# Side-chain swaps in a nanobody against an Alistipes dehydratase domain

The starting design is a 116-residue nanobody that sets all three CDR loops against a polyketide synthase dehydratase domain-containing protein from Alistipes. Every structure and outcome here comes from computed predictions, with no affinity measured.

Target sequence: MLRNELYTLEQLGGGPAEGAARCFRVRLNAAHPLFAGHFPGQPVLPGVCTLDMVREALSEAVGRPCRFTAVRDCKFTAPVDPRLTQQLEISLRADAGRIDATVTDRERTVLKLKASYTDLHV

Starting nanobody: QLQLVESGGGLVQAGGSMRLSCAASGTGFIIGMGWHRQAPGKQRELVAKILLEDTIYDDSVKGRFTISRDNTKNTVYLQMNSLKVEDTAVYYCAALELGFGLGWYWGQGTQVTVSS

The predicted pose of the binder on its target:
């Protein structure tokens, strides 16, 4: 489980209304062993881990475990070095099984995602 | 549970070609697929993988092997050209699934034997 080992996730705000933007803060554990292996001398957060963070945030926003069923667009627009970046922000809008999300390091975009999802109790 | 089924292995002469296929069954979202191989007495090593849309090859197979993926069938292929005796190994399909978390899955392996 990556959550609470590689990172912590905290909801910052957003309305309870469906379709409203929801915001989350990710705090990275730069000491996590993953960074020694990816990559020695130049640690980088794998894009797949960032994608899992968005799925966890989506699950929090929906109130039930969610999984992605399709990715329509996924752009990793900047690398994340945990020595330079201690936290990320996730902003997402989810409605009717579709999610649009952006992950940022302050003003620098790290990931833009458009995907479809389902929850555990479909 | 994601299941991987390899096919296409067998015996081939050095300099020849062979194509491996791996089909994933299940309902999970597969974000990466690839091939590893294990020669007798050696550790399993990466051959090639597709992760999202990025393709990675081991240096020993660059220019000879081509990995491709058919997302509509959740199937990955490995086209192996200019085969060498050193390519003899059991070839394993691998997949990374993003379900309710990240999960790694392995096929049972298919034998590729390259004779001189």
């Amino acid at each position: 489980m990556l959550r609470n080992e590689l990172y912590t996730l905290e909801q910052l705000g957003g309305g309870p209304a469906e379709g409203a933007a929801r915001c989350f803060r990710v705090r990275l554990n730069a000491a996590h062993p993953l960074f020694a292996g990816h990559f020695p001398g130049q640690p980088v957060l794998p894009g797949v881990c960032t994608l899992d963070m968005v799925r966890e945030a989506l699950s929090e926003a929906v109130g039930r475990p969610c999984r992605f069923t399709a990715v329509r667009d996924c752009k990793f627009t900047a690398p994340v070095d945990p020595r330079l970046t201690q936290q990320l922000e996730i902003s997402l809008r989810a409605d009717a099984g579709r999610i649009d999300a952006t992950v940022t390091d302050r003003e620098r975009t790290v990931l833009k995602l458009k995907a479809s999802y389902t929850d555990l109790h479909v | 549970q994601l299941q991987l089924v390899e096919s296409g292995g067998g015996l081939v002469q050095a300099g020849g070609s062979m194509r491996l296929s791996c089909a994933a069954s299940g309902t999970g979202f597969i974000i990466g697929m690839g091939w590893h191989r294990q020669a007798p007495g050696k550790q399993r090593e990466l051959v090639a993988k597709i992760l999202l849309e990025d393709t990675i090859y081991d240096d020993s197979v660059k220019g000879r092997f081509t990995i491709s993926r058919d997302n509509t069938k959740n199937t990955v292929y490995l086209q192996m050209n200019s085969l060498k005796v050193e390519d003899t190994a059991v070839y394993y399909c691998a997949a990374l699934e993003l379900g309710f978390g990240l999960g790694w899955y392995w096929g049972q392996g298919t034998q590729v034997t390259v004779s001189s």

Numbering is sequential along each chain and follows no antibody scheme. Binder I31, L51, L96 and L102 gather around V48 on a target helix. Binder F29 lies against target A70 and V71, binder L52 against target L51 and F76, and binder L98 against target L51, D52 and F68. Binder F100 reaches the target strand around C66 and R67.

## The CDR3 face and its neighbours

The first step is L96Y, at a CDR3 leucine that touches target V48. With L96Y introduced, predicted affinity rises sharply, and the swap is carried forward. The tyrosine keeps V48, while binder L46 gains target F39, binder K49 hydrogen-bonds to target H38, and binder L51 gains target G47. Binder L52 loses target F76. The larger ring probably helps by changing how the surrounding face settles.

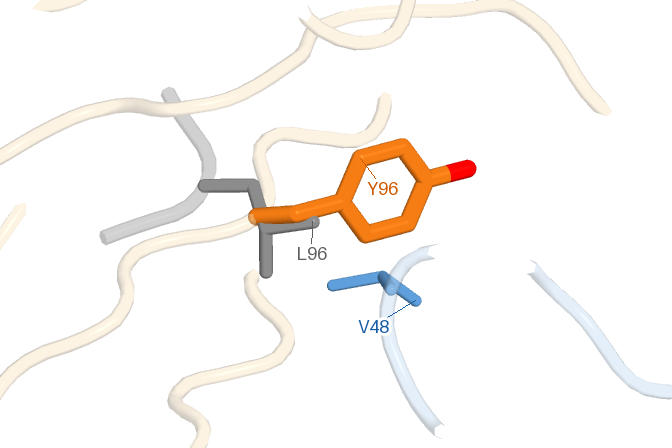
L96Y beside target V48, with the old side chain gray, the new one orange and target residues blue. The close-ups each come from a single predicted structure, whose polar contacts are dashed; a bond that most other predictions lack is treated as absent in the text.

Next is F100Y. Binder F100 rests on target P65, C66, R67, D119 and L120, and its backbone hydrogen-bonds to R55. F100Y leaves the nanobody about as good a predicted binder, and F100 stays. Tyrosine keeps every contact but D119, suggesting that the shared ring does the work and the hydroxyl adds little.

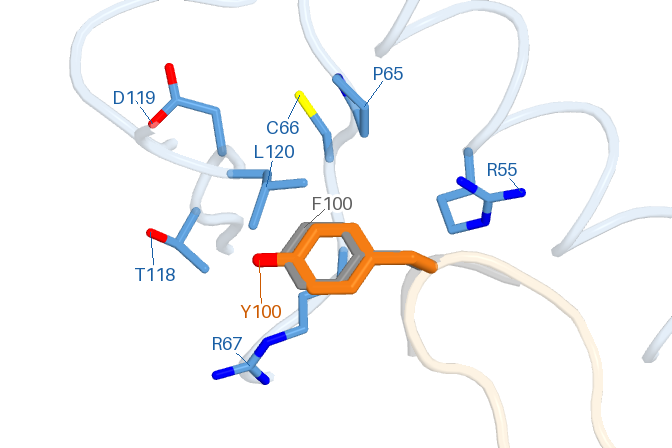
F100Y among target R55, P65, C66, R67, D119 and L120.

I56Y/Y96L changes binder I56, which grazes target F39, and binder Y96, which lies on target V48. The predicted effect on binding is negative. Y56 finds no lasting partner, and although L96 keeps V48, the contacts gained with target F39, H38 and G47 disappear. This looks like the first step undone, though I56Y may share the cost.

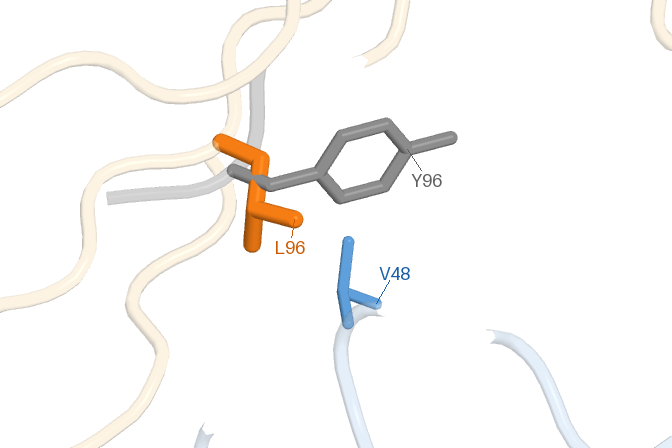
Y96L beside target V48.

L102E replaces a CDR3 leucine that touches target L2, V48 and D52 and makes a backbone hydrogen bond to D52. With this swap, predicted affinity falls steeply. The nanobody has no reliable placement, plausibly because a carboxylate is costly to bury beside hydrocarbon side chains and the acidic D52.

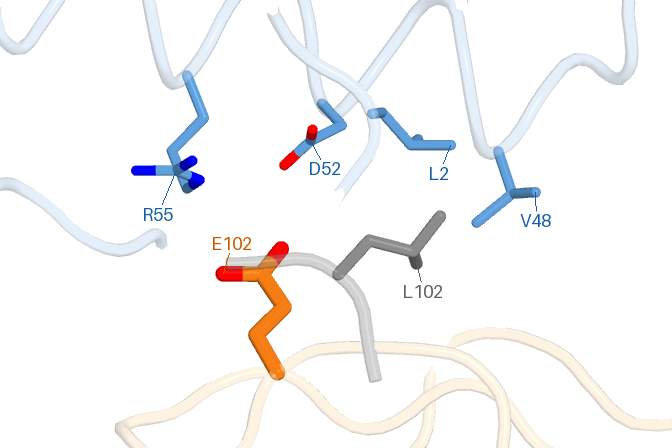
L102E laid onto the earlier design's pose, with target L2, V48, D52 and R55.

I31L/G101L alters binder I31, which touches target V48, and binder G101, which skims target D52 and R55. The pair leaves a far weaker predicted binder, with no dependable pose. Leucine may not fit where glycine sits, or position 31 may need isoleucine's branching; this step cannot separate the two.

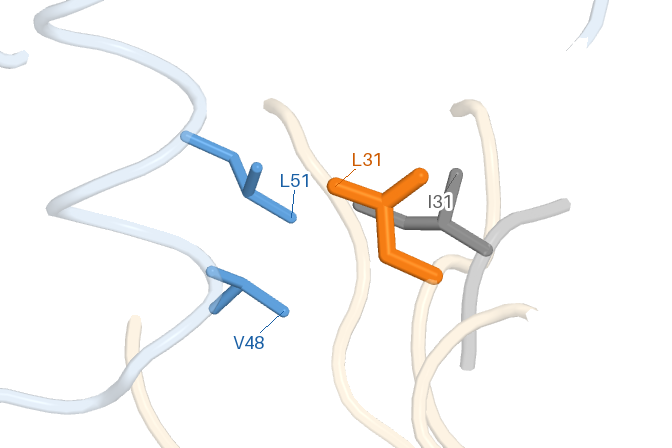
I31L with target V48 and L51.

F100D/W104I replaces the binder ring lying on target P65 through R67, along with a CDR3 tryptophan that brushes target V48. The modelled effect on binding is strongly negative, and the placement becomes uncertain. Removing two aromatic surfaces while adding a charge is a likely cause, with each swap's share unknown.

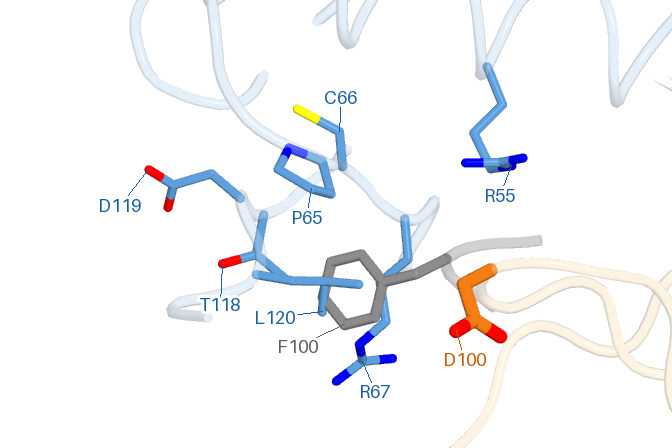
F100D among target R55, P65, C66, R67, D119 and L120.

## CDR2 and the surface around target V44

K49Y changes a CDR2 lysine that hydrogen-bonds to target H38. With K49Y introduced, predicted affinity rises, and Y49 joins Y96 in the best design so far. The pose shifts: binder Y49 and L46 settle on target V44, and binder I31 and L52 reach target L51. In exchange, binder L46, L51 and L102 lose target F39, V48 and D52, respectively. Covering the nonpolar V44 seems to be worth more than the lysine's hydrogen bond.

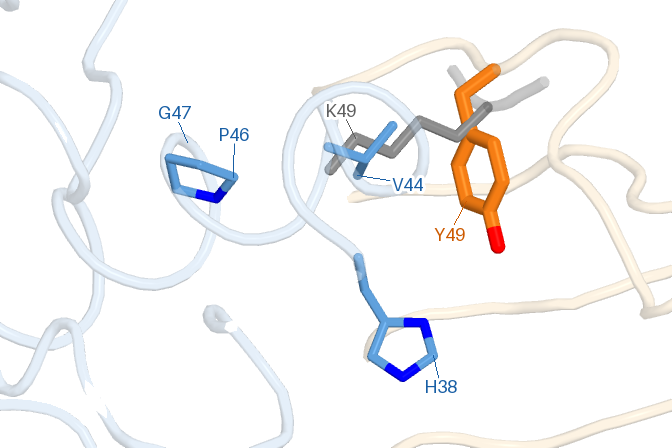
K49Y with target H38, V44, P46 and G47.

L52S swaps a CDR2 leucine nestled against target L51, V71 and C74. It leaves the nanobody a much weaker predicted binder. No trustworthy pose emerges, and serine is probably too short and polar to cover this hydrophobic patch.

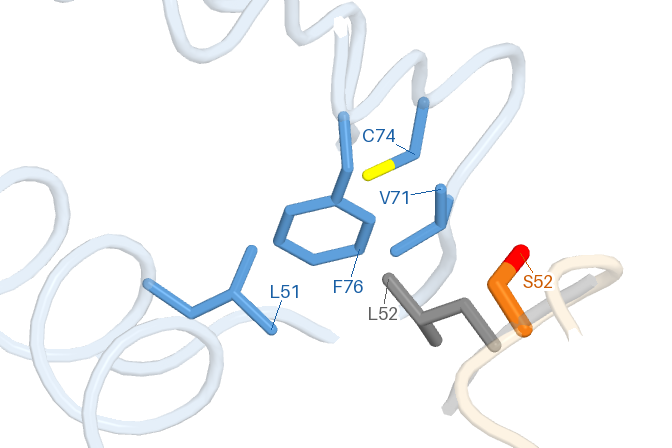
L52S laid onto the earlier design's pose, with target L51, V71, C74 and F76.

I56V/Y96I changes two binder residues on target V44, of which Y96 also touches V48. The predicted effect on binding is negative. V56 touches target P43 and V44, but I96 holds only V48. Binder I31 and L52 lose target L51, and binder L51 loses target G47. Isoleucine may lack the ring's reach, although the valine could also matter.

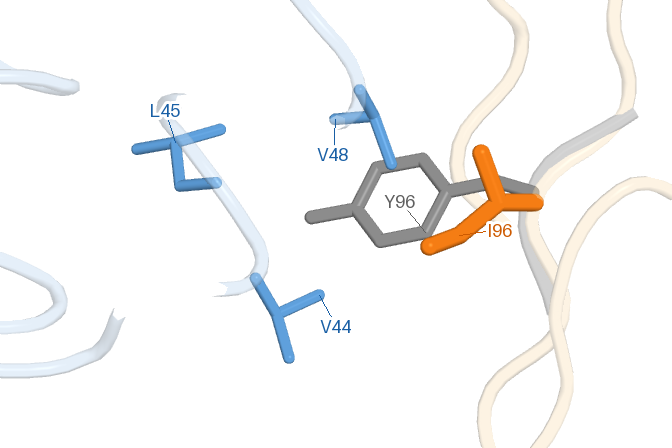
Y96I with target V44, L45 and V48.

F29L/Y96F alters binder F29, which lies on target T69, A70 and V71, and binder Y96, which spans target V44 and V48. With both introduced, computed affinity rises, and they are carried forward alongside Y49. L29 meets target F68, and F96 adds target L45.

Elsewhere, binder W104 gains target L45, and binder L51 and L102 recover target V48 and D52. Binder L51, L52 and D54 give up target G47, L51 and F76, respectively. A ring without a hydroxyl may better suit this nonpolar surface, but neither swap can be credited alone.

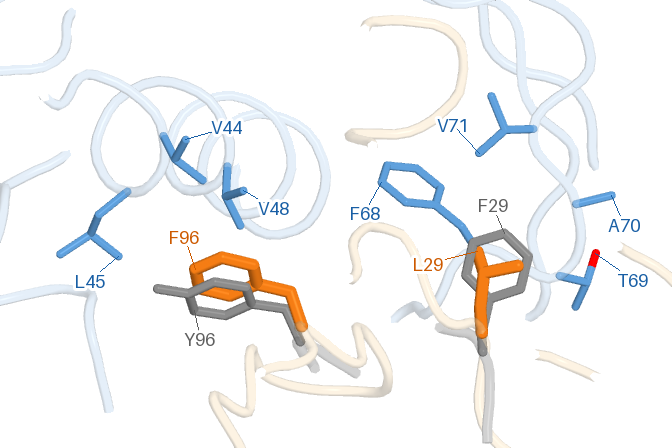
Y96F and F29L with target V44, L45, V48 and F68 through V71.

## CDR3 and the aromatic contacts

G99Y/L102M changes binder G99, in light contact with target R55, C66 and R67, and binder L102, which sits on target L2, V48 and D52. The pair leaves a far weaker predicted binder that cannot be placed with confidence. Tyrosine may crowd the target strand, and flexible methionine may fill the leucine's site less well.

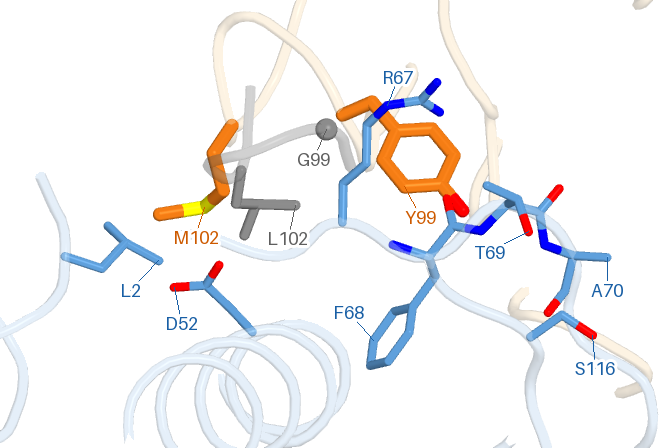
L102M and G99Y laid onto the earlier design's pose, with target L2, D52 and R67 through A70.

Y49K returns lysine to the binder position covering target V44. Its predicted effect on binding is strongly negative. K49 only grazes target H38, binder L46 and I56 both lose V44, and binder I31 loses target L51, though binder L51 regains target G47. Together with the forward swap, this suggests that Y49 holds a small hydrophobic cluster together.

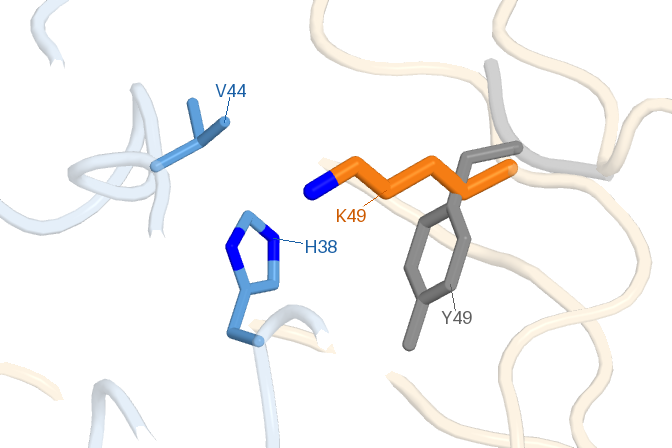
Y49K with target H38 and V44.

I56E/F96L replaces binder I56, on target V44, and binder F96, on target V44, L45 and V48. With these swaps, predicted affinity drops sharply. E56 has no stable contact and L96 keeps only V48. Binder L46 and Y49 lose V44 and binder W104 loses L45, while binder L29 picks up target A70. Both the new charge and the missing ring could loosen the cluster.

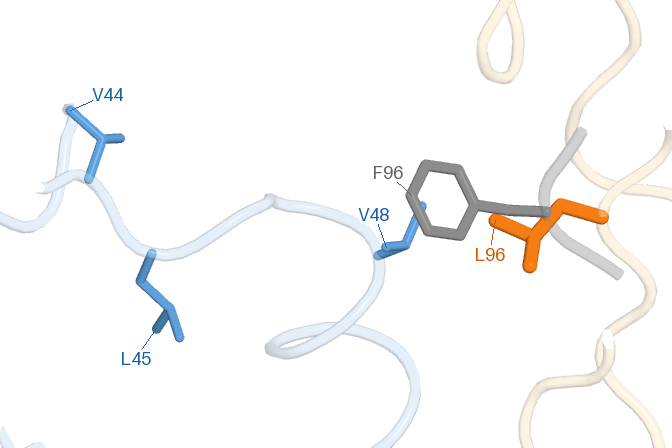
F96L with target V44, L45 and V48.

F96L/F100L changes that same ring together with binder F100, which covers target P65, C66, R67 and L120. This leaves the nanobody a much weaker binder in the prediction. L96 makes no steady contact, and L100 retains only L120 and the backbone bond to target R55. Binder I56 and L102 lose target V44 and D52, while binder W104 gains target G41. Hydrophobicity alone appears insufficient at one or both sites.

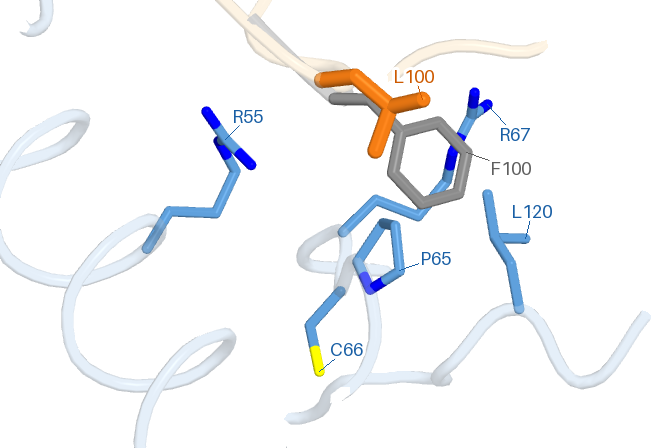
F100L with target R55, P65, C66, R67 and L120.

## CDR1 and the contacts along the target strands

I31T changes a CDR1 isoleucine resting on target L51. The modelled effect on binding is strongly negative, and no convincing pose remains. Threonine keeps the branching but is smaller and carries a hydroxyl, so the site probably needs a fully nonpolar side chain of adequate size.

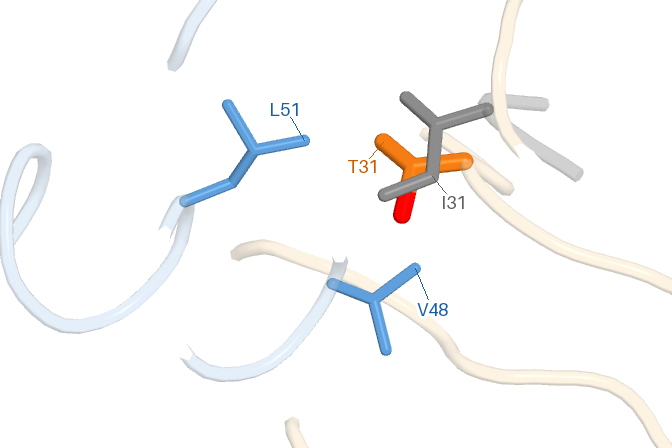
I31T with target V48 and L51.

F100Q swaps only the binder ring over target P65, C66, R67 and L120. With F100Q introduced, predicted affinity falls a long way. Like leucine, glutamine keeps just L120 and the backbone bond to target R55. Binder L102 gains a backbone bond to target D52, but binder I56 and L98 lose target V44 and L51. Since only tyrosine matches phenylalanine here, a broad, flat ring seems to be what counts.

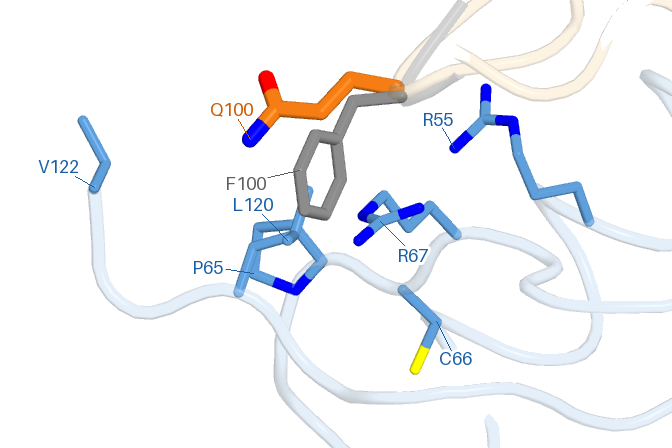
F100Q with target R55, P65, C66, R67, L120 and V122.

L29W/L51W replaces two binder leucines, the first on target F68 and the second on target V48 and F76. The pair leaves a far weaker predicted binder with an unresolved placement. Tryptophan is likely too bulky for at least one of these sites.

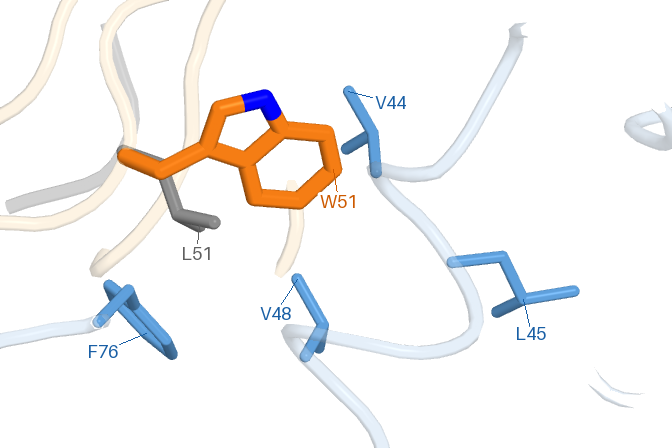
L51W laid onto the earlier design's pose, with target V44, L45, V48 and F76.

G99L/W104S alters binder G99, which skims target R55, C66 and R67, and binder W104, which leans on target H38 and L45. The predicted effect on binding is strongly negative. With no reliable pose to inspect, crowding at 99 and lost packing at 104 both remain plausible.

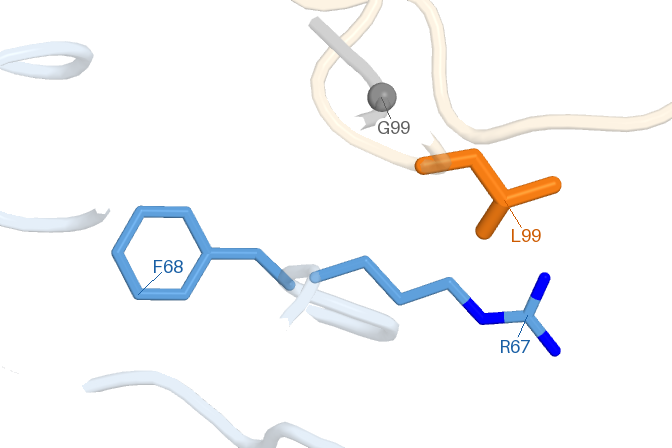
G99L with target R67 and F68.

G99A adds a methyl group to the same binder glycine beside target R55, C66 and R67. With G99A introduced, predicted affinity falls. Alanine makes the same light contacts, so these do not explain the loss. Binder E53 now sits close to the like-charged target D73, and the loop may also depend on glycine's backbone freedom.

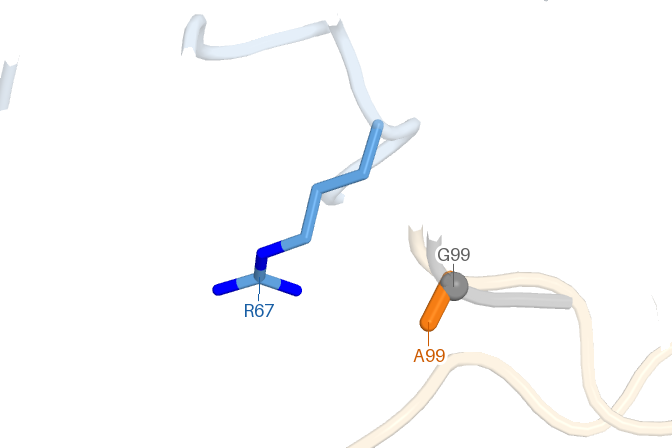
G99A beside target R67.

## The whole interface

The best design overall carries F29L/K49Y/L96F relative to the start. It is predicted to bind far better than the starting nanobody, and its interface is modelled with confidence.

Final nanobody: QLQLVESGGGLVQAGGSMRLSCAASGTGLIIGMGWHRQAPGKQRELVAYILLEDTIYDDSVKGRFTISRDNTKNTVYLQMNSLKVEDTAVYYCAAFELGFGLGWYWGQGTQVTVSS

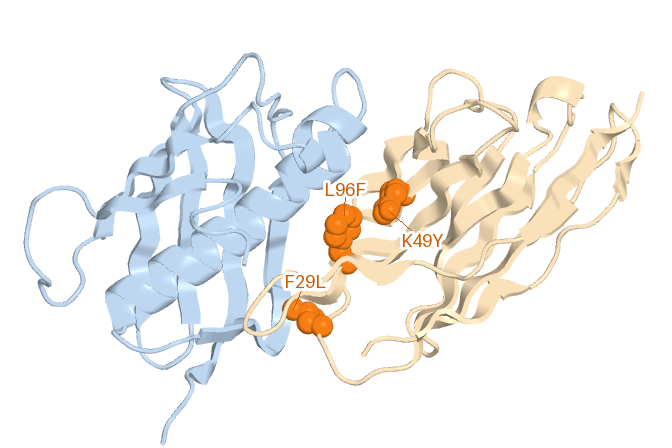
The final complex, with the target pale blue, the binder pale orange and the side chains that differ from the start as orange spheres.

The predictions favor a largely hydrophobic binder face with three aromatic anchors. Tyrosine at 49 covers target V44, flanked by binder L46 and I56. A ring at 96, phenylalanine in the best design, spans target V44, L45 and V48. Phenylalanine or tyrosine at 100 lies across target P65, C66, R67 and L120, where the backbone bond to R55 appears insufficient by itself.

Around these anchors, they favor medium-sized aliphatic side chains: isoleucine at 31 against target L51, leucine at 52 against target V71, C74 and F76, and leucine at 102 against target L2, V48 and D52. Position 99 does best as glycine. Binder L29, L51, I56, G101 and W104 also look worth keeping, though the evidence for them comes only from paired swaps.

The predictions argue against polar or charged side chains in the hydrophobic contacts, against trading the anchor rings for nonaromatic residues, and against adding bulk where CDR3 passes close to the target strand.